Substitutions in a minibinder against a Flavobacterium Knr4/Smi1-like protein

A tryptophan on a loop was the most distinctive residue of the site on the target, a Knr4/Smi1-like domain-containing protein from Flavobacterium. The site also included a hydrophobic patch and many acidic side chains. The starting design was a 65-residue minibinder with two helices joined by a loop. Every structure here was predicted, and every binding outcome was inferred from those predictions rather than measured.

Target sequence: MRKLTLSDRFLPHQFIRIENEIGIKIPHTIRDFISEYADLSVKENKFINNDGKLFEISQFITYRMMYDFIKEFKEEGLGKKLPFAIDNGGWVFCISFDEESMDKILLYEMEMEWKAKNDTFEFVANNFEDFINGLQEKTI

Starting binder: MTADELERFYLRRKRFHAQRVAMFIKQYRRGEKQLDMAAELEGLIDSALALREMRRELQERRRRQ

Modelled complex:
């Protein structure tokens, strides 16, 4: 029985390309998680922040999606953000590598790109580990 | 935002929308039970409507030129 090639798996050189494009170094634990969960959905898809606001993951993104968004962030001057997941509305969960928001998980709200808002990113969690470990299957 | 800038933005969003549709169909066919299909479908519909509105705005701007 022949072996097949997975179409959307992250390869090591693709992470290097992402790092070079943004000018960042992705911690290996984050890189390994992103590679393992790319193009998948998970049962633990809900995150409730300290204010009780609910965030939901639809799925973790592919390399192609990640690269397309980092190119957009660069072209639009939106800083050093690493996208890794999307919500049901198509908004994008990102890890910030900007000094003012280092390590924070932000939600890129792309409904109104042409609006002249400085706040295109909403705070979700303090870091990737807290976000992932805080994911729940149910809201209670 | 100029008409050219809006067109570039529109095309990026349309490409992303197509990717989301492809991902949704793939997961639906795989029987992914963890995906909230009603909520995801509503999101895709909202995205399609936003794309239609952007295209309408582009047509308006092109006509005024």
């Amino acid at each position: 029985m022949r072996k097949l090639t997975l179409s959307d798996r992250f390869l090591p050189h693709q992470f290097i390309r992402i790092e070079n494009e943004i000018g960042i170094k992705i911690p290996h634990t984050i890189r390994d998680f992103i590679s393992e969960y790319a193009d998948l959905s998970v049962k633990e898809n809900k995150f409730i922040n300290n204010d009780g606001k609910l965030f939901e993951i639809s799925q973790f993104i592919t390399y192609r999606m990640m690269y397309d968004f980092i190119k957009e962030f660069k072209e639009e001057g939106l800083g050093k953000k690493l996208p890794f997941a999307i919500d049901n509305g198509g908004w994008v969960f990102c890890i910030s590598f900007d000094e003012e928001s280092m390590d924070k998980i932000l939600l890129y709200e792309m409904e109104m790109e042409w609006k002249a808002k400085n706040d295109t990113f909403e705070f979700v969690a303090n870091n990737f580990e807290d976000f992932i470990n805080g994911l729940q299957e149910k809201t209670i | 935002m100029t008409a050219d800038e809006l067109e570039r933005f529109y095309l990026r969003r349309k490409r992303f929308h197509a990717q989301r549709v492809a991902m949704f169909i793939k997961q639906y066919r795989r029987g992914e039970k963890q995906l909230d299909m009603a909520a995801e479908l509503e999101g895709l519909i909202d995205s399609a409507l936003a794309l239609r509105e952007m295209r309408r705005e582009l047509q308006e701007r092109r006509r005024r030129q």

Each variant made one substitution in the running best, which at first was the starting binder, and was compared with it.

M1I, at the binder's N-terminus, was predicted to bind worse. The methionine had rested against the target's loop tryptophan, W114. Branched isoleucine may adapt less well to that ring, but the variant could not be placed reliably on the target, so the cause remained uncertain.

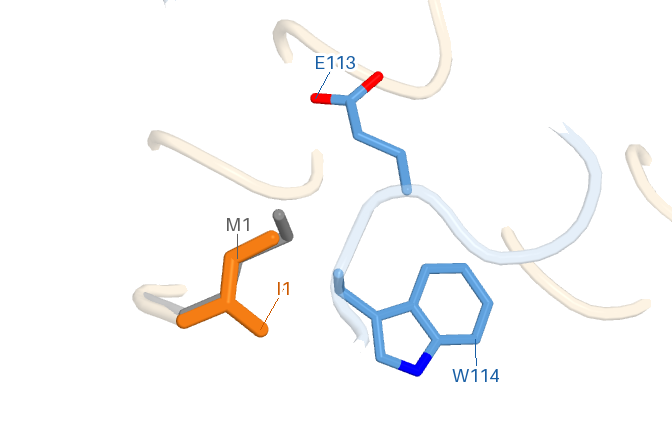
M1I near target E113 and W114, with the variant laid onto the earlier design's pose, the old side chain gray, the new one orange and target residues blue. In every panel, a dashed line is a polar contact in that particular model; some don't hold up in repeat predictions, and the text doesn't count them.

With M23S, in the first helix, computed binding went up, and this variant became the running best. Methionine had packed against target Q59 and M65, whereas serine hydrogen-bonded to target D39 and Q59. A small hydroxyl probably suited this polar spot better. Elsewhere, binder R20 shifted from target G90 to I86, and binder R13 lost a hydrogen bond to target Y108.

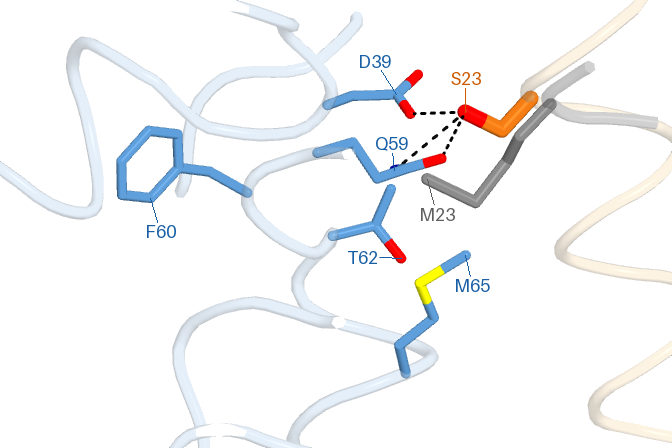
M23S among target D39, Q59, F60, T62 and M65.

K26R, a turn further along, was superior by the score and was carried forward. Both lysine and arginine lay against target D8 and formed salt bridges with D8 and D39, so the contacts did not explain the gain. Arginine's broader charged group may have spanned the aspartates more comfortably.

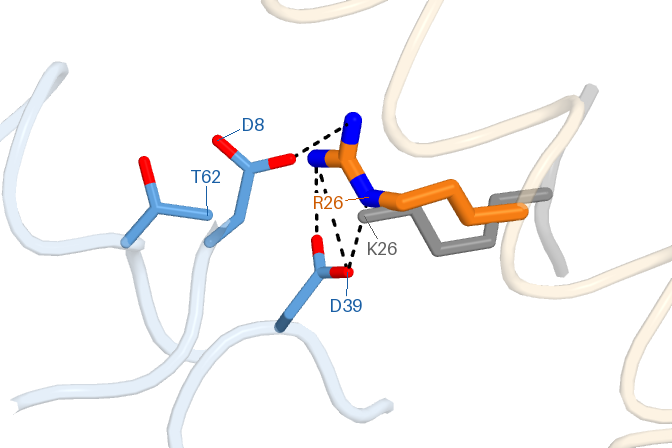
K26R beside target D8, D39 and T62.

L6Y, early in the first helix, left computed binding about the same, and leucine stayed. Leucine had packed against target W114, while tyrosine only grazed target M112. Binder M1 also left W114, and binder F9 gained contact with target E76, perhaps offsetting the losses.

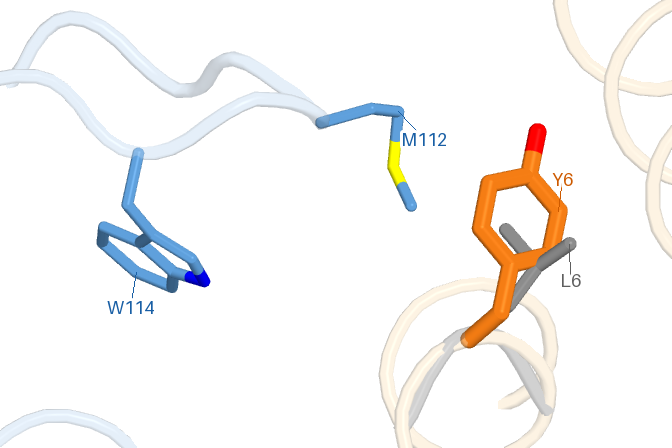
L6Y with target M112 and W114.

F16S, in the middle of the first helix, was predicted to bind far worse. The phenylalanine had sat in a hydrophobic patch formed by target M65, F69, I86, G90 and M110. With serine, no dependable model of the complex emerged, probably because so small and polar a side chain could not fill the space the ring had occupied.

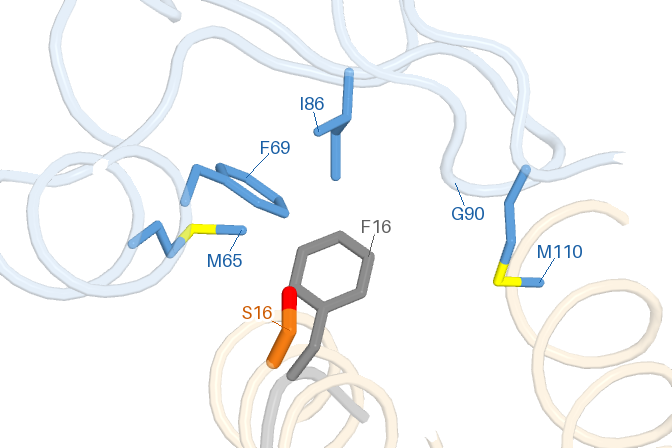
F16S amid target M65, F69, I86, G90 and M110.

Computed binding fell sharply with R13A, a turn earlier in the helix. Arginine had formed a salt bridge with target E72 and leaned on target M110, combining charge pairing with packing. Alanine has neither the charge nor the reach, which may be why this variant's position on the target was uncertain.

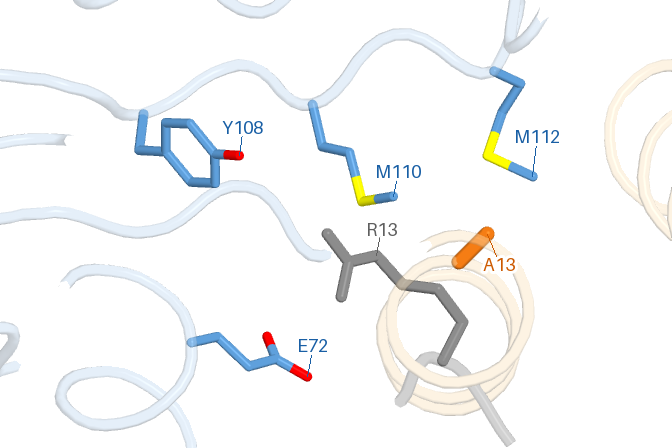
R13A near target E72, Y108, M110 and M112.

F9Y, also in the first helix, was roughly level by the score and was not kept. Tyrosine preserved phenylalanine's packing against target W114, touched target K117 and hydrogen-bonded to the backbone of target E111. Binder R13 gained a salt bridge with target D119, while binder M1 lost W114. Extra contacts did not amount to a better prediction.

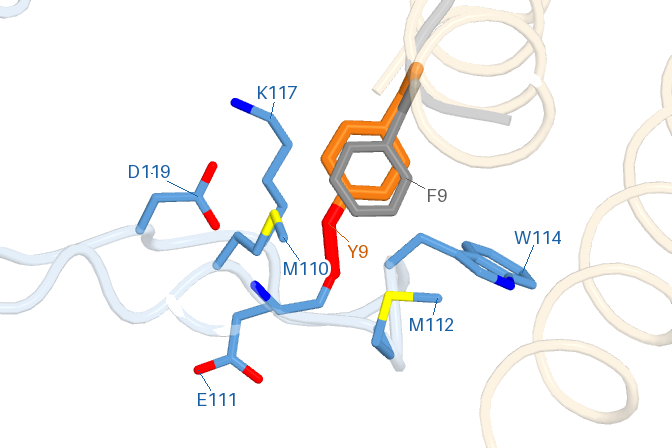
F9Y with target E111, W114, K117, D119 and their neighbours.

R26Y was far inferior by the score. Tyrosine lay against target D39, but the arginine's salt bridges to D8 and D39 were gone. Binder R30 also lost its bridge to D39, and binder M1 its contact with target W114. A neutral ring appeared to be a poor replacement for positive charge here.

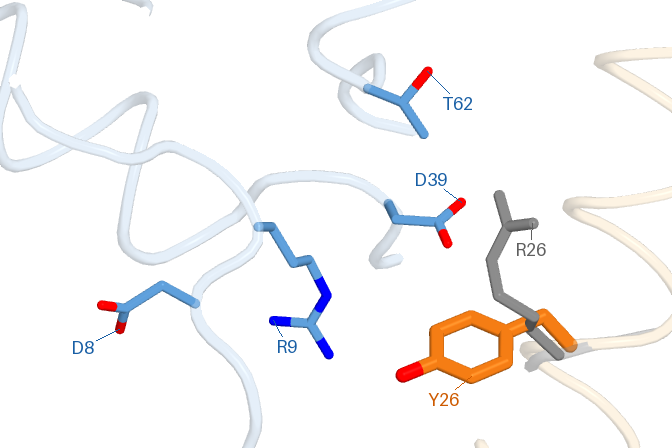
R26Y beside target D8, R9, D39 and T62.

Q19K, in the first helix, sent computed binding far down. Glutamine had packed against target R64 and M65 and hydrogen-bonded to target D68. Lysine might have been repelled by R64, but the modelled complex was too uncertain to show this.

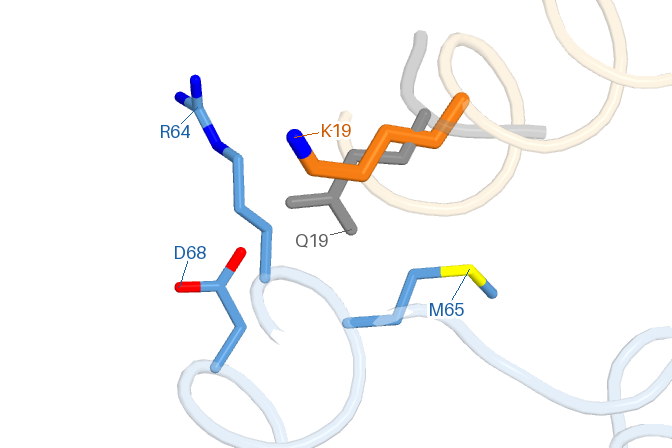
Q19K near target R64, M65 and D68.

Q19R, at the same position, was predicted to bind worse than the running best. Arginine kept glutamine's packing and formed a salt bridge with target D68, but it brought positive charge close to target R64. Binder L35 gained contacts, while binder M1, F16 and E40 lost theirs with target W114, M65 and N88, respectively. The repulsion and these losses plausibly outweighed the new bridge.

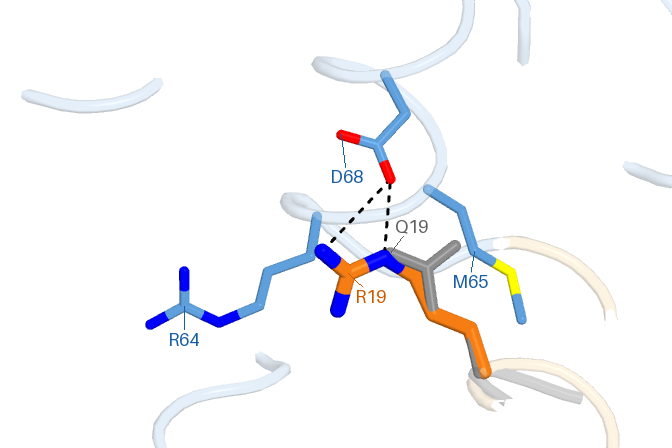
Q19R with target R64, M65 and D68.

For R13Q, computed binding dropped steeply. Glutamine only brushed target E72 and M110, where arginine had paired with the first and packed against the second. Binder E40 also lost its hydrogen bond to target N88. Together with R13A, this suggested that the position needed arginine's length, its charge or both.

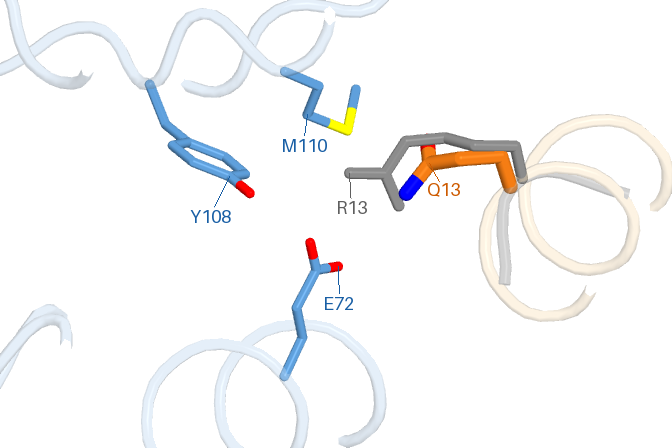
R13Q near target E72, Y108 and M110.

R26E was inferior by the score. Glutamate gave up the salt bridges to target D8 and D39 and scarcely reached D39, and binder Q27 lost a hydrogen bond to the backbone of target S41. This fitted a preference for positive charge, although charge alone could not explain why glutamate cost less than tyrosine.

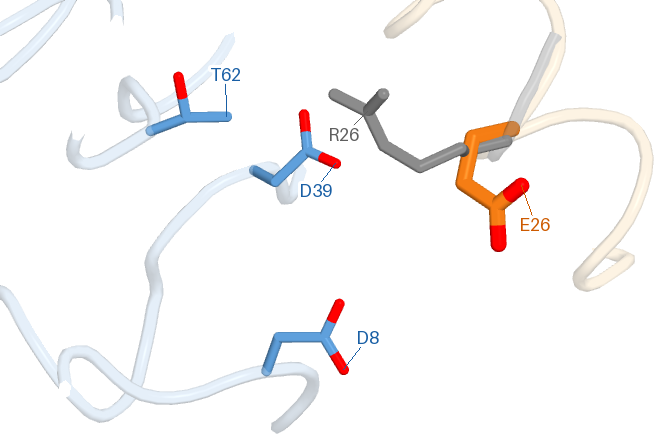
R26E beside target D8, D39 and T62.

Q19A lowered computed binding. Alanine still touched target M65, but lacked glutamine's packing against target R64 and its hydrogen bond to D68. The bond from binder E40 to target N88 also disappeared. Across the substitutions at this position, glutamine's advantage seemed to be that it reached D68 without putting a charge beside R64.

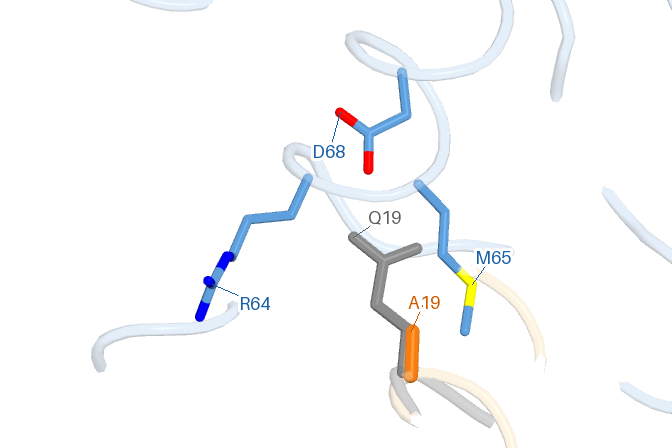
Q19A among target R64, M65 and D68.

A39S, in the second helix, was predicted to bind about equally well, so alanine remained. Alanine had hardly met target N88, and the serine variant made a backbone hydrogen bond to it. Binder E40 lost its own bond to N88, so one interaction may simply have replaced another.

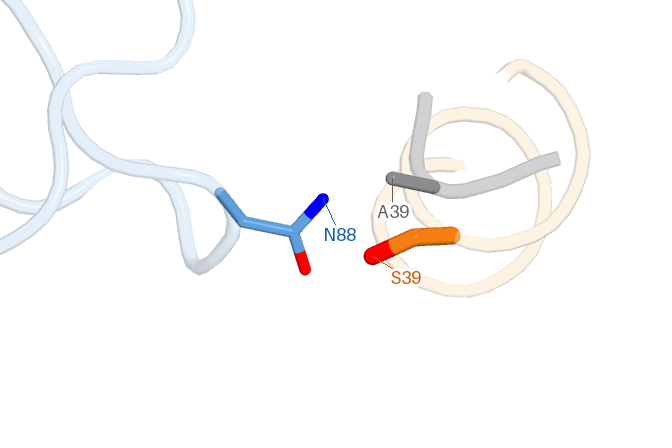
A39S next to target N88.

R20S, in the first helix, was far inferior by the score. Arginine had rested on target I86 and hydrogen-bonded to the backbone of target N88. The serine variant had no trustworthy placement, and its side chain was probably too short to do either job.

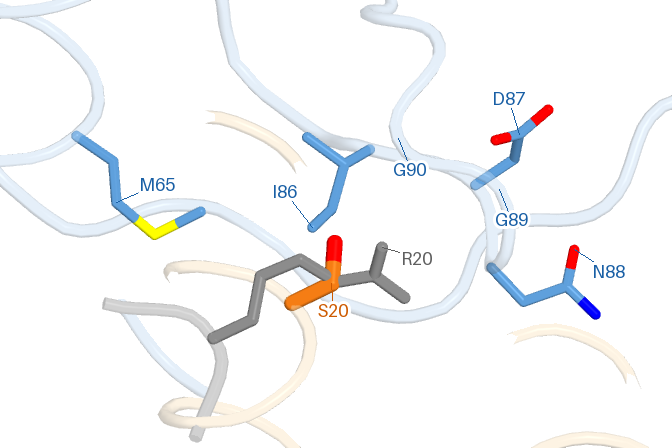
R20S near target M65 and the stretch from I86 to G90.

L35G, in the binder's connecting loop, was predicted to bind better and became the running best. Leucine had only skimmed target S41, and glycine only skimmed target N45, so the larger changes lay elsewhere. Binder E32 gained a backbone hydrogen bond to S41, and binder R13 gained one to the backbone of target E111, along with packing against M112. Binder M1 left target W114, and binder E40 lost its bonds to target S58 and N88. Glycine's flexibility may have let the binder settle more favorably.

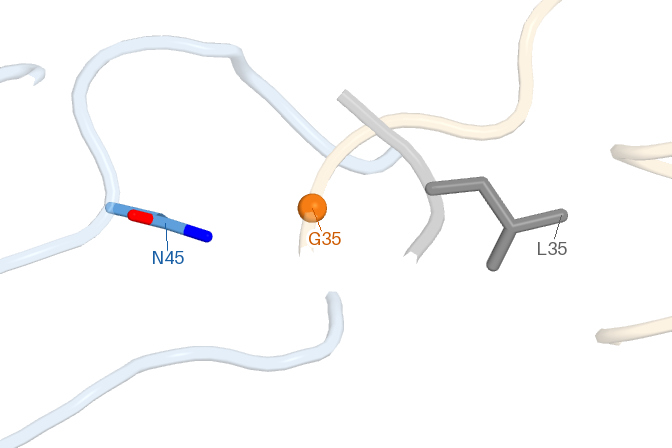
L35G near target N45, with the earlier binder laid onto the variant's pose.

With S23D, computed binding went far down. Aspartate kept a hydrogen bond to target Q59, but placed negative charge beside target D39, to which serine had been hydrogen-bonded. Binder Q27 gained a bond to the backbone of D39 while losing contacts along target D39 to S41. Repulsion between the aspartates was the likely cause.

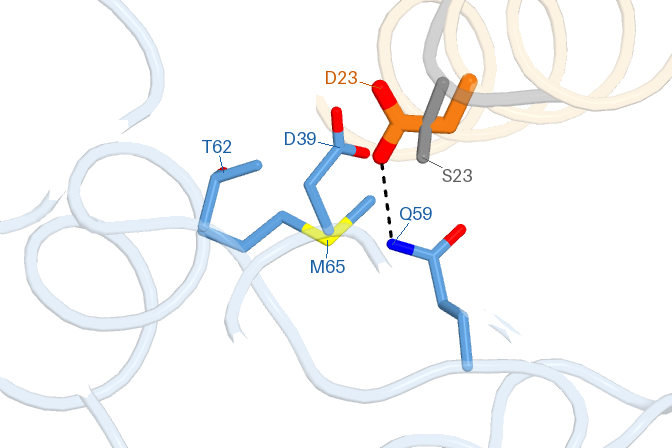
S23D among target D39, Q59, T62 and M65.

Q34L, in the connecting loop, was predicted to bind worse. Glutamine had lain along target S41, V42 and K43, with a backbone hydrogen bond to S41, and leucine retained only the K43 contact. Binder R13, K33 and A39 also lost contacts, which suggested that the disturbance spread beyond the loop.

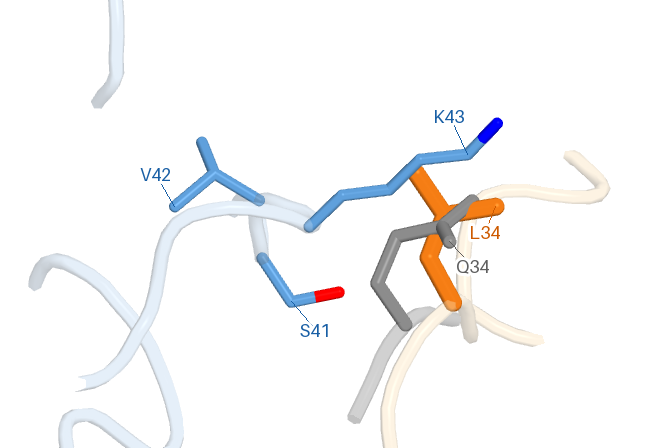
Q34L with target S41, V42 and K43.

The best design overall carried M23S, K26R and L35G. It was far superior to the starting binder by the score, and its interface was predicted with confidence.

Final binder: MTADELERFYLRRKRFHAQRVASFIRQYRRGEKQGDMAAELEGLIDSALALREMRRELQERRRRQ

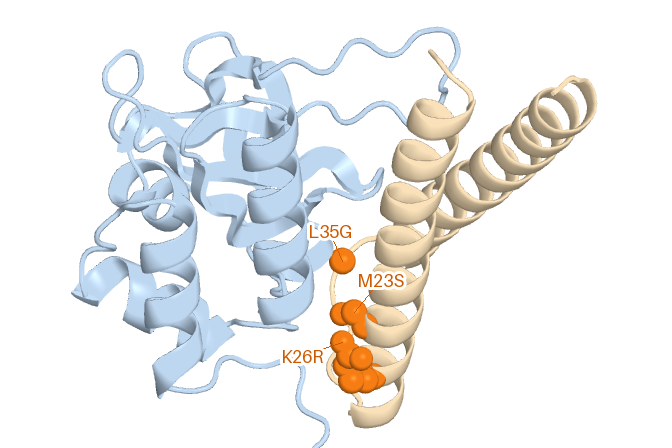
The whole final complex, with the target pale blue, the binder pale orange and the side chains that differ from the start as orange spheres.

The predictions favored a binder whose first helix set a large hydrophobic side chain, F16, into the patch around target M65, F69 and M110, with long arginines along the same helix. Binder R13 paired with target E72, binder R20 reached target I86 and the backbone of N88, and binder R26 bridged target D8 and D39. Near the target's charges, neutral hydrogen-bonding residues also had a place: glutamine at binder position 19, beside target R64 and D68, and serine at position 23, beside target D39 and Q59. In the binder's loop, the predictions preferred glutamine at 34 and glycine at 35. They tolerated tyrosine at binder positions 6 and 9 and serine at 39 without gain, and preferred methionine to isoleucine at position 1.

By these predictions, the changes to avoid were shortening binder R13, F16, Q19 or R20, removing the positive charge at position 26, and putting leucine at 34. Like charges were also disfavored, whether a positive side chain at binder position 19 near target R64 or a negative one at 23 near target D39.